# Tuning a minibinder against ribosomal protein uL11

The target is large ribosomal subunit protein uL11: MAKQVVAQVKLQVTGGQATPAPPVGTALGPHGVNLGQFVMQFNDRTKDMKGTTIPVIVTVYNDRSFEFILKSPPAAVLLKQAAQVAKGAANPKADKVGRVTKAQVMDIAKTKFNDMNSSSLEQACRVISGTARSMGIEVVD

The starting binder: SPEDESPAFLAELEAWAQGMAEEILKGEGDPEARMERLIEKFLPQWTPRRRRMLKRRVRELIRRAQQ

Nothing here was tested at the bench; all structures and effects on binding are computed predictions.

## Round 1

The starting binder is our template, the running best on which swaps are made. Its E23, in helix 1, grazes target M40. What does swapping E to L at position 23 do to predicted binding?

It impairs it severely, and the template stays. The model can no longer place the binder with confidence. Leucine might seem a natural neighbor for methionine, but this position may need glutamate's polar tip.

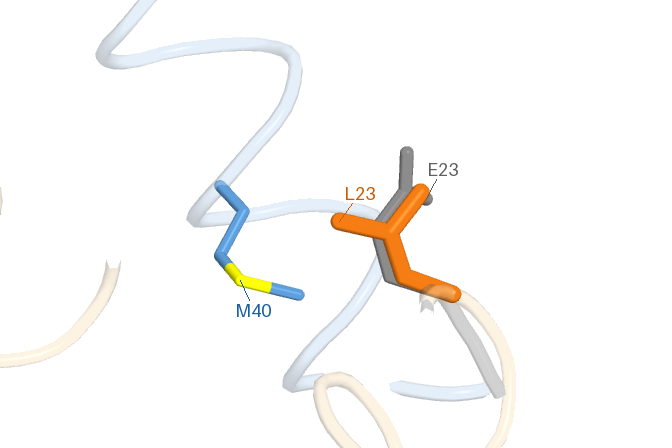
E to L at position 23, overlaid on the template's pose near target M40, with the old side chain gray, the new one orange and target residues blue. In every panel, a dashed line is a polar contact in that particular model; some don't hold up in repeat predictions, and the text doesn't count them.

## Round 2

Binder Q18, in helix 1, lightly touches target N34. How does Q to K at position 18 compare with the template?

It probably matches the template, and is not kept. K18 makes the same faint contact with N34, so the added positive charge seems to find no partner on the target.

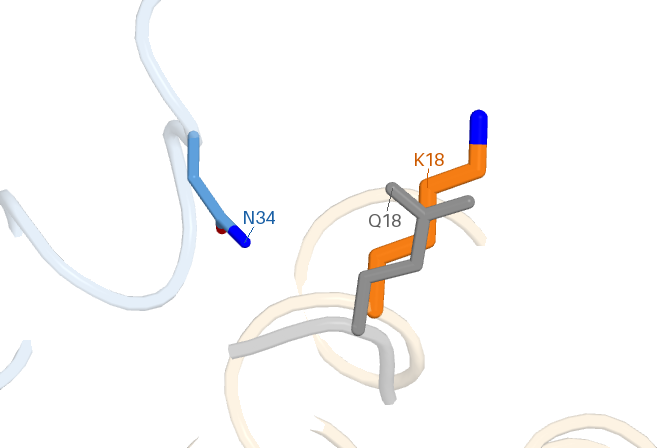
Q to K at position 18, beside target N34.

## Round 3

Binder W16, in helix 1, rests against target P20, V39 and M40. Is W to I at position 16 likely to make the binder stickier?

No, it is predicted to be far less sticky, and W16 stays. No reliable binding arrangement emerges. Isoleucine is hydrophobic too, but it is probably too small to span three nonpolar residues as tryptophan's broad rings do.

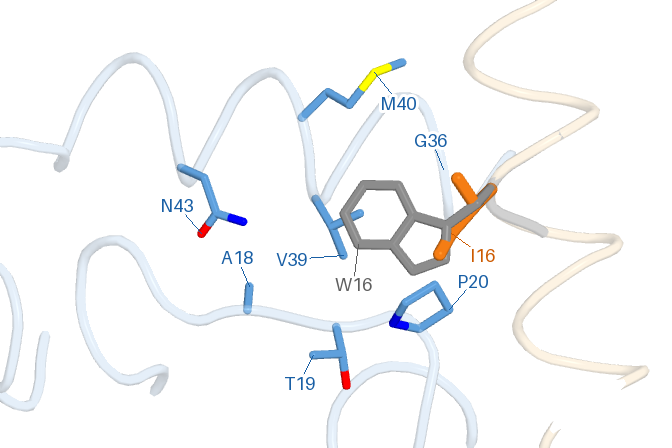
W to I at position 16, overlaid on the template's pose among target P20, V39, M40 and their neighbors.

## Round 4

Binder E22, in helix 1, lies against target Q37. Is the variant with E to A at position 22 better, worse or tied?

Better, by prediction, and it becomes the template. A22 still sits against Q37, so that contact needs no long side chain. Alanine favors helices and may spare the cost of partly burying a charge. In this template, binder E23 also hydrogen-bonds to Q37.

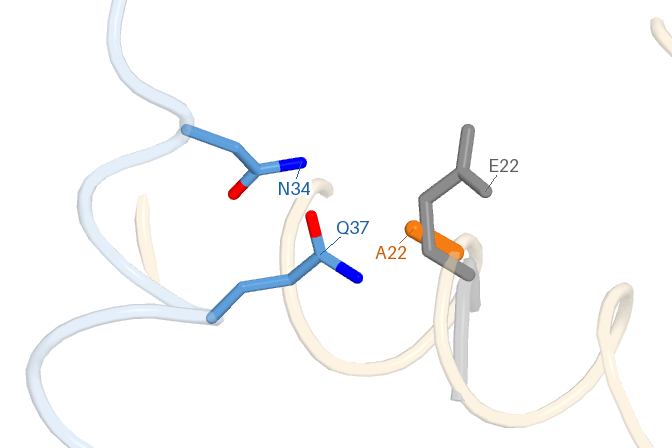
E to A at position 22, with target N34 and Q37.

## Round 5

Binder F42, in helix 2, presses on target M40 and N43. How does F to A at position 42 change binding?

It badly erodes predicted binding, and is dropped. The binder's placement becomes uncertain. Cutting the ring back to a methyl group probably strips away helix 2's main hydrophobic contact with the target.

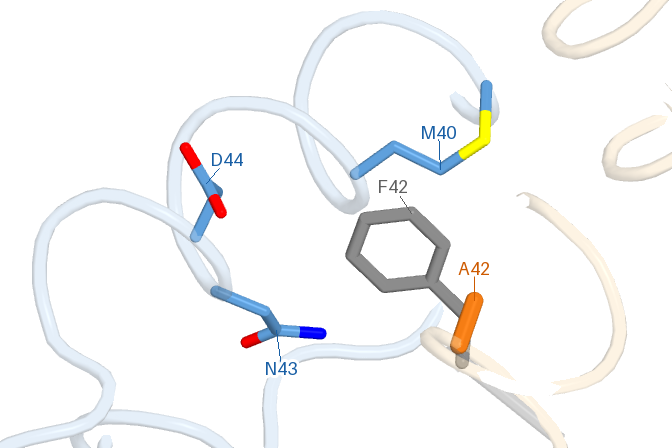
F to A at position 42, with target M40, N43 and D44.

## Round 6

Binder K26, in helix 1, only brushes target Q37. What does K to A at position 26 do to binding?

It sharply impairs predicted binding, so K26 remains. The model finds no convincing way to dock the variant. So slight a contact does not explain so large a loss, which cautions against treating a peripheral residue as dispensable.

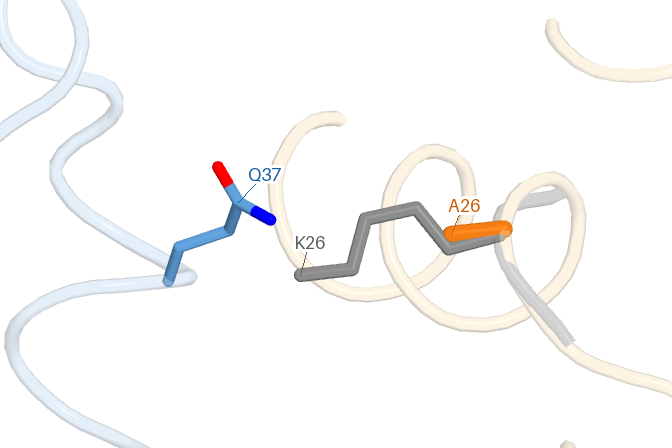
K to A at position 26, overlaid on the template's pose near target Q37.

## Round 7

Binder E23 now hydrogen-bonds to target Q37 and lies against both Q37 and M40. How does E to Y at position 23 measure up?

It probably underperforms the template by a wide margin, and is set aside. The modelled complex is unreliable. Tyrosine can form hydrogen bonds, but its rigid ring likely cannot put a polar group where glutamate does.

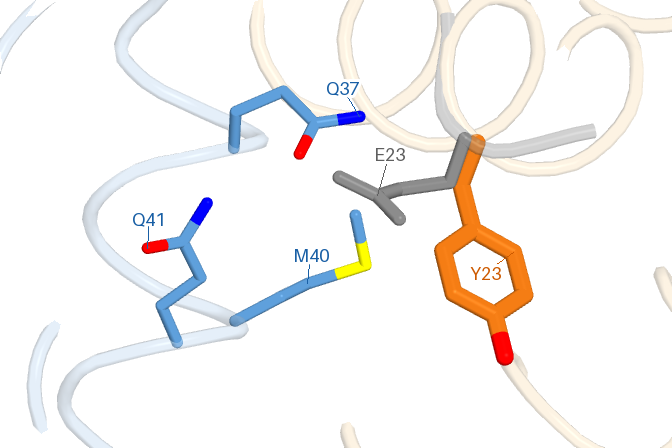
E to Y at position 23, with target Q37, M40 and Q41.

## Round 8

Binder A22 contacts target Q37, while in helix 2, L38 grazes target M40 and K41 forms a salt bridge with target D44. Are A to W at position 22, L to G at position 38 and K to R at position 41 together likely to make the binder stickier?

No, likely much less sticky, and none is kept. The binder has no well-defined position on the target. Tryptophan could crowd Q37, glycine could loosen helix 2, and arginine could shift the salt bridge, but their effects cannot be separated.

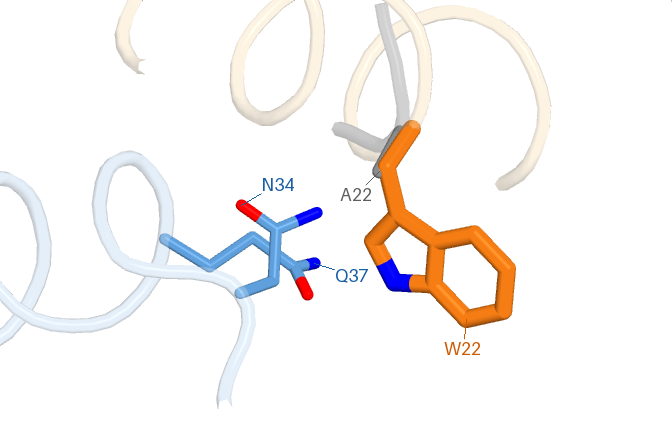
A to W at position 22, overlaid on the template's pose near target N34 and Q37.

## Round 9

Binder G19, in helix 1, makes a backbone hydrogen bond to target N34. Does G to I at position 19 come out better, worse or tied?

Far worse in the prediction, so glycine stays. The model cannot settle on a bound arrangement. Having no side chain probably lets helix 1 approach the target closely here, and a branched isoleucine would wedge the two apart.

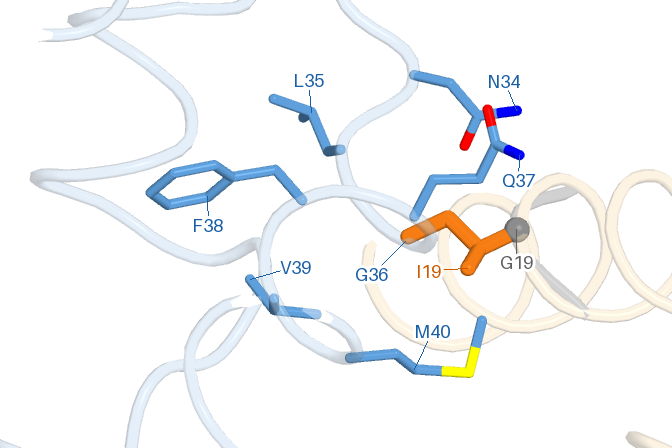
G to I at position 19, overlaid on the template's pose beside target N34 through M40.

## Round 10

Binder E23 supplies a hydrogen bond to target Q37 and packing against Q37 and M40. Briefly, how does E to H at position 23 change binding?

It erodes predicted binding, and the template stands. H23 only skims Q37 and M40, and the hydrogen bond is gone. Histidine costs less than leucine or tyrosine did, but all three losses suggest that glutamate's flexible reach and hydrogen-bond-accepting tip suit this spot.

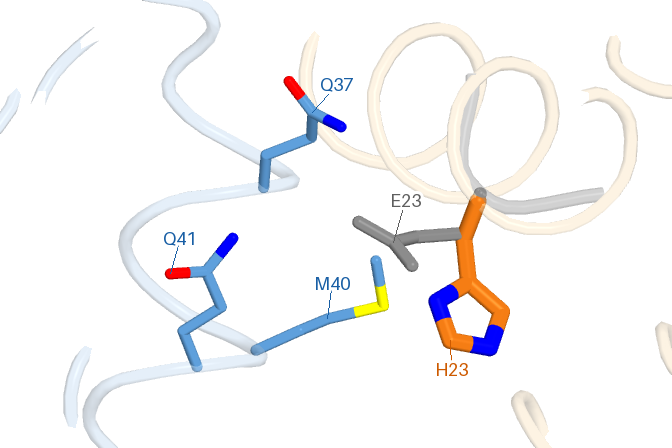
E to H at position 23, with target Q37, M40 and Q41.

## Round 11

Binder K26 brushes target Q37, K41 pairs with target D44, and F42 rests on target M40 and N43. What do K to N at position 26, K to R at position 41 and F to W at position 42 together do to binding?

They are predicted to impair it greatly, and all are discarded. No trustworthy complex results. Keeping a positive charge at 41 and an aromatic ring at 42 is not enough in this combination. Since replacing K26 alone was costly in round 6, neither conservative swap can be singled out for blame.

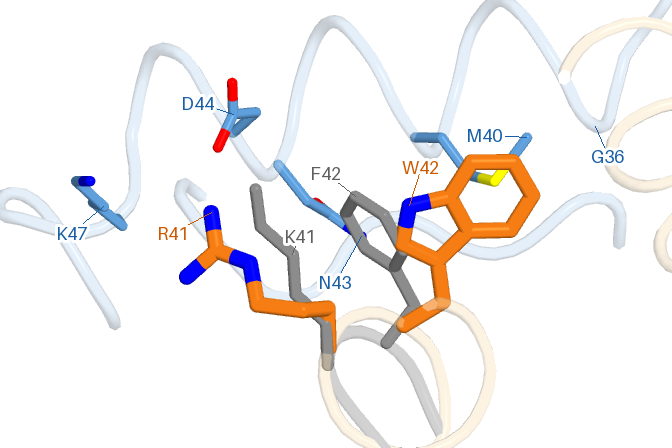
F to W at position 42 and K to R at position 41, overlaid on the template's pose near target M40, N43 and D44.

## Round 12

Binder A15, in helix 1, sits against target P20. How does A to L at position 15 fare against the template?

It probably underperforms, and is not adopted. Yet L15 touches both P20 and L35 of the target, and binder W16 gains contact with target T19. The added contacts do not account for the loss; perhaps the larger side chain holds helix 1 slightly off the surface.

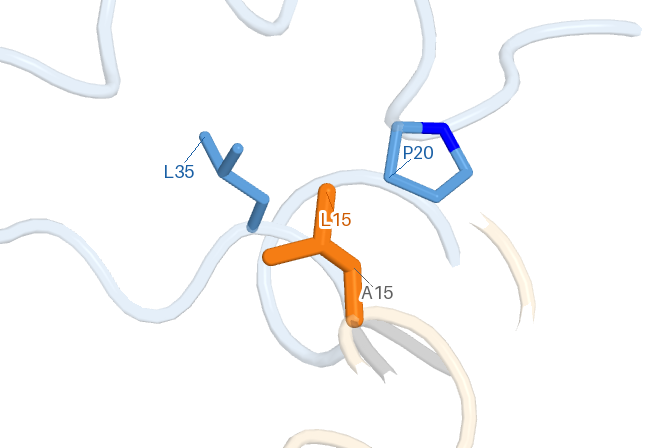
A to L at position 15, with target P20 and L35.

## Round 13

Binder M20, in helix 1, leans on target M40. Should M to R at position 20 make the binder stickier?

No, it is expected to be far less sticky, and the template is unchanged. The model loses confidence in where the binder sits. Arginine likely pushes a charge into the nonpolar cluster around target M40, where shedding its water is costly.

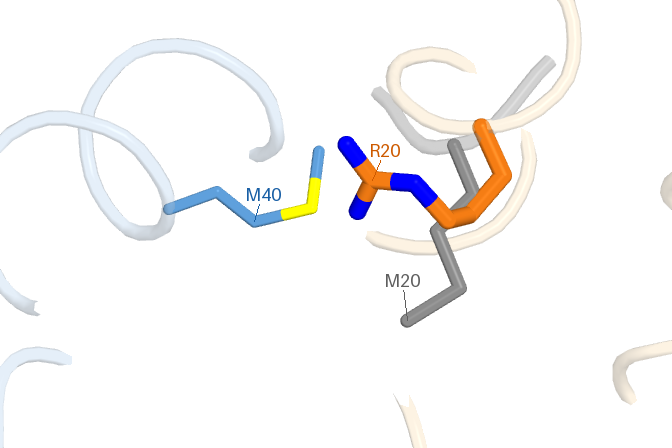
M to R at position 20, overlaid on the template's pose beside target M40.

## Round 14

In the current template, binder Q18 makes a backbone hydrogen bond to target N34. Made here, is Q to K at position 18 better, worse or tied?

Better, the model predicts, and K18 joins A22 in the new template. The backbone bond persists, so the contacts do not explain the gain. The same swap tied in round 2, when the binder still had E22, suggesting that its value depends on its surroundings.

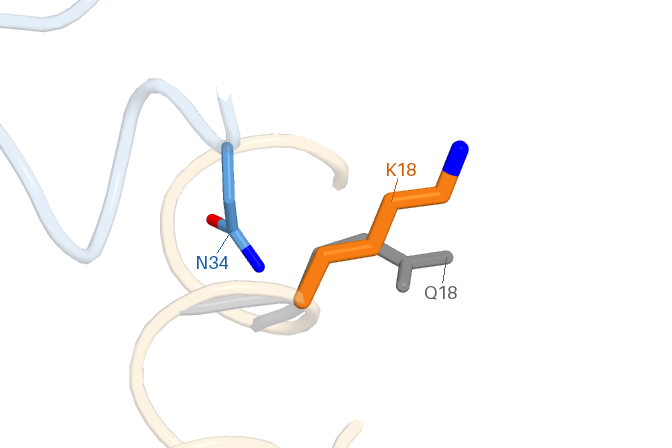
Q to K at position 18, next to target N34.

## Round 15

Binder W16 covers target P20, V39 and M40, G19 bonds through its backbone to target N34, and E23 bonds to target Q37 while touching M40. In short, how do W to Y at position 16, G to H at position 19 and E to L at position 23 change binding?

They erode predicted binding heavily, and none carries forward. The variant cannot be docked with any certainty. Each position has already proved sensitive alone, and L23 repeats the swap from round 1, so this says little about whether tyrosine could replace W16.

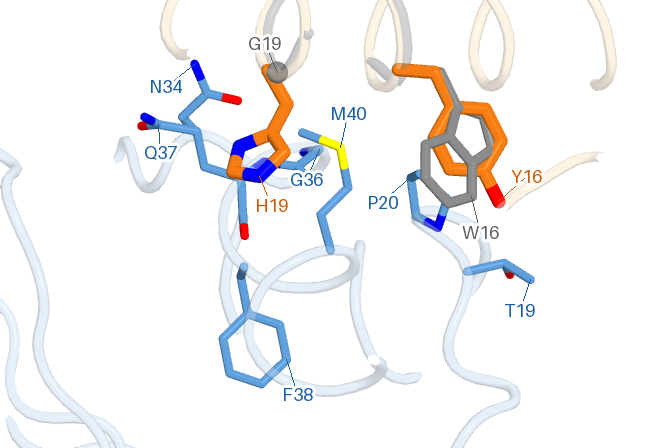
W to Y at position 16 and G to H at position 19, overlaid on the template's pose near target P20, N34, G36 and M40.

## Round 16

Binder A15 now touches target P20 and L35, M20 leans on target M40, and R34, in helix 2, has no lasting target contact. What do A to G at position 15, M to V at position 20 and R to Q at position 34 do to binding?

They enhance predicted binding, and all three enter the template. G15 forms a backbone-to-backbone hydrogen bond with target G36, V20 only grazes M40, and binder Q34 still makes no steady contact. Losing the methyl group at 15 plausibly lets the backbones meet, which fits leucine's poorer showing there, but the gain belongs to the three swaps as a set.

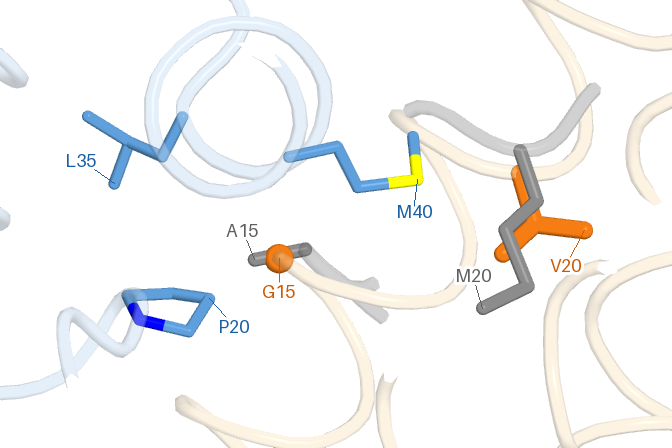
A to G at position 15 and M to V at position 20, with target P20, L35 and M40.

## Round 17

Binder G15 bonds to the backbone of target G36, A22 contacts target Q37, and A33, in helix 2, has no steady target partner. How do G to A at position 15, A to E at position 22 and A to E at position 33 compare with the template?

They probably fall far short of it, and are rejected. A15 touches target P20 but loses the G36 bond, E22 still meets Q37, and E33 makes no lasting contact. Binder V20 now packs against M40, while W16 loses target T19. Undoing two earlier swaps plausibly explains the drop, though no single swap is isolated.

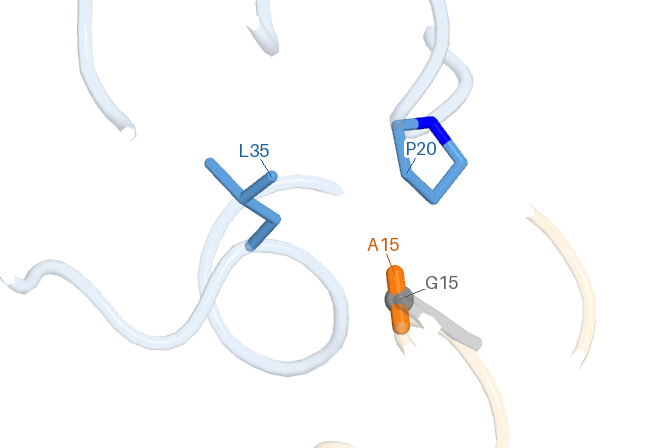
G to A at position 15, with target P20 and L35.

## Round 18

Binder E12, in helix 1, rests on target P20, K18 bonds through its backbone to target N34, and L38 grazes target M40. Are E to H at position 12, K to H at position 18 and L to V at position 38 likely to make the binder stickier?

No, likely far less sticky, so the template holds. The model offers no dependable placement. Histidine and valine generally favor helices less than the residues they replace, which may contribute, but the cause cannot be assigned to one position.

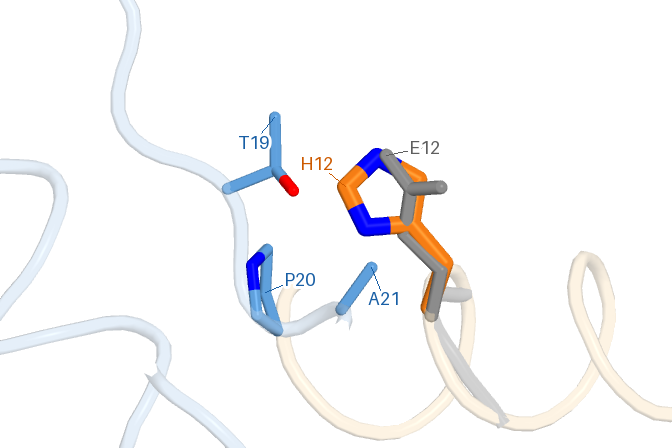
E to H at position 12, overlaid on the template's pose near target T19, P20 and A21.

## What the predictions favor

The best design overall is the template from round 16: SPEDESPAFLAELEGWAKGVAAEILKGEGDPEAQMERLIEKFLPQWTPRRRRMLKRRVRELIRRAQQ

It carries G15, K18, V20, A22 and Q34. It is predicted to bind far better than the starting binder, with a confidently modelled interface.

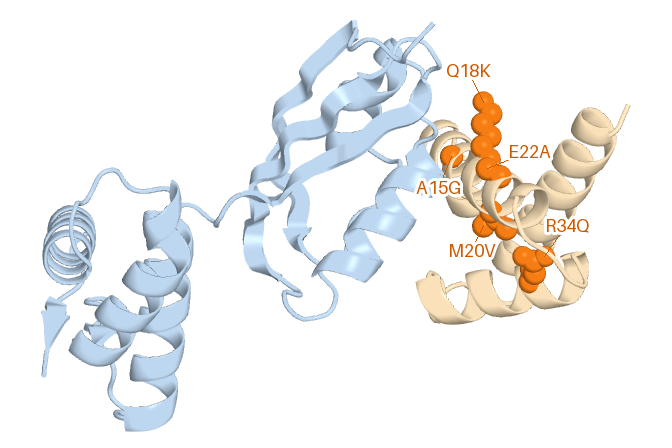
The whole final complex, with the target pale blue, the binder pale orange and the side chains that differ from the start as orange spheres.

The predictions favor large aromatic side chains on the target's nonpolar patch. Binder W16 covers target T19, P20, V39 and M40, while F42 meets M40, N43 and D44. Binder position 20 appears to suit a nonpolar residue, either methionine or valine.

They also favor small residues where helix 1 runs close to the target: glycine at 19 for the backbone bond to N34, alanine at 22 against Q37, and probably glycine at 15 for the backbone bond to G36.

Around this core, binder E23 bonds to target Q37 and outperforms every replacement tried. K26 and K18 are favored for reasons their contacts leave unclear. Binder E12 on target P20 and the salt bridge from binder K41 to target D44 persist, though neither is tested alone.

The changes to avoid, by these predictions, are shrinking W16 or F42, adding bulk at 15 or 19, placing arginine at 20, and giving up E23 or K26.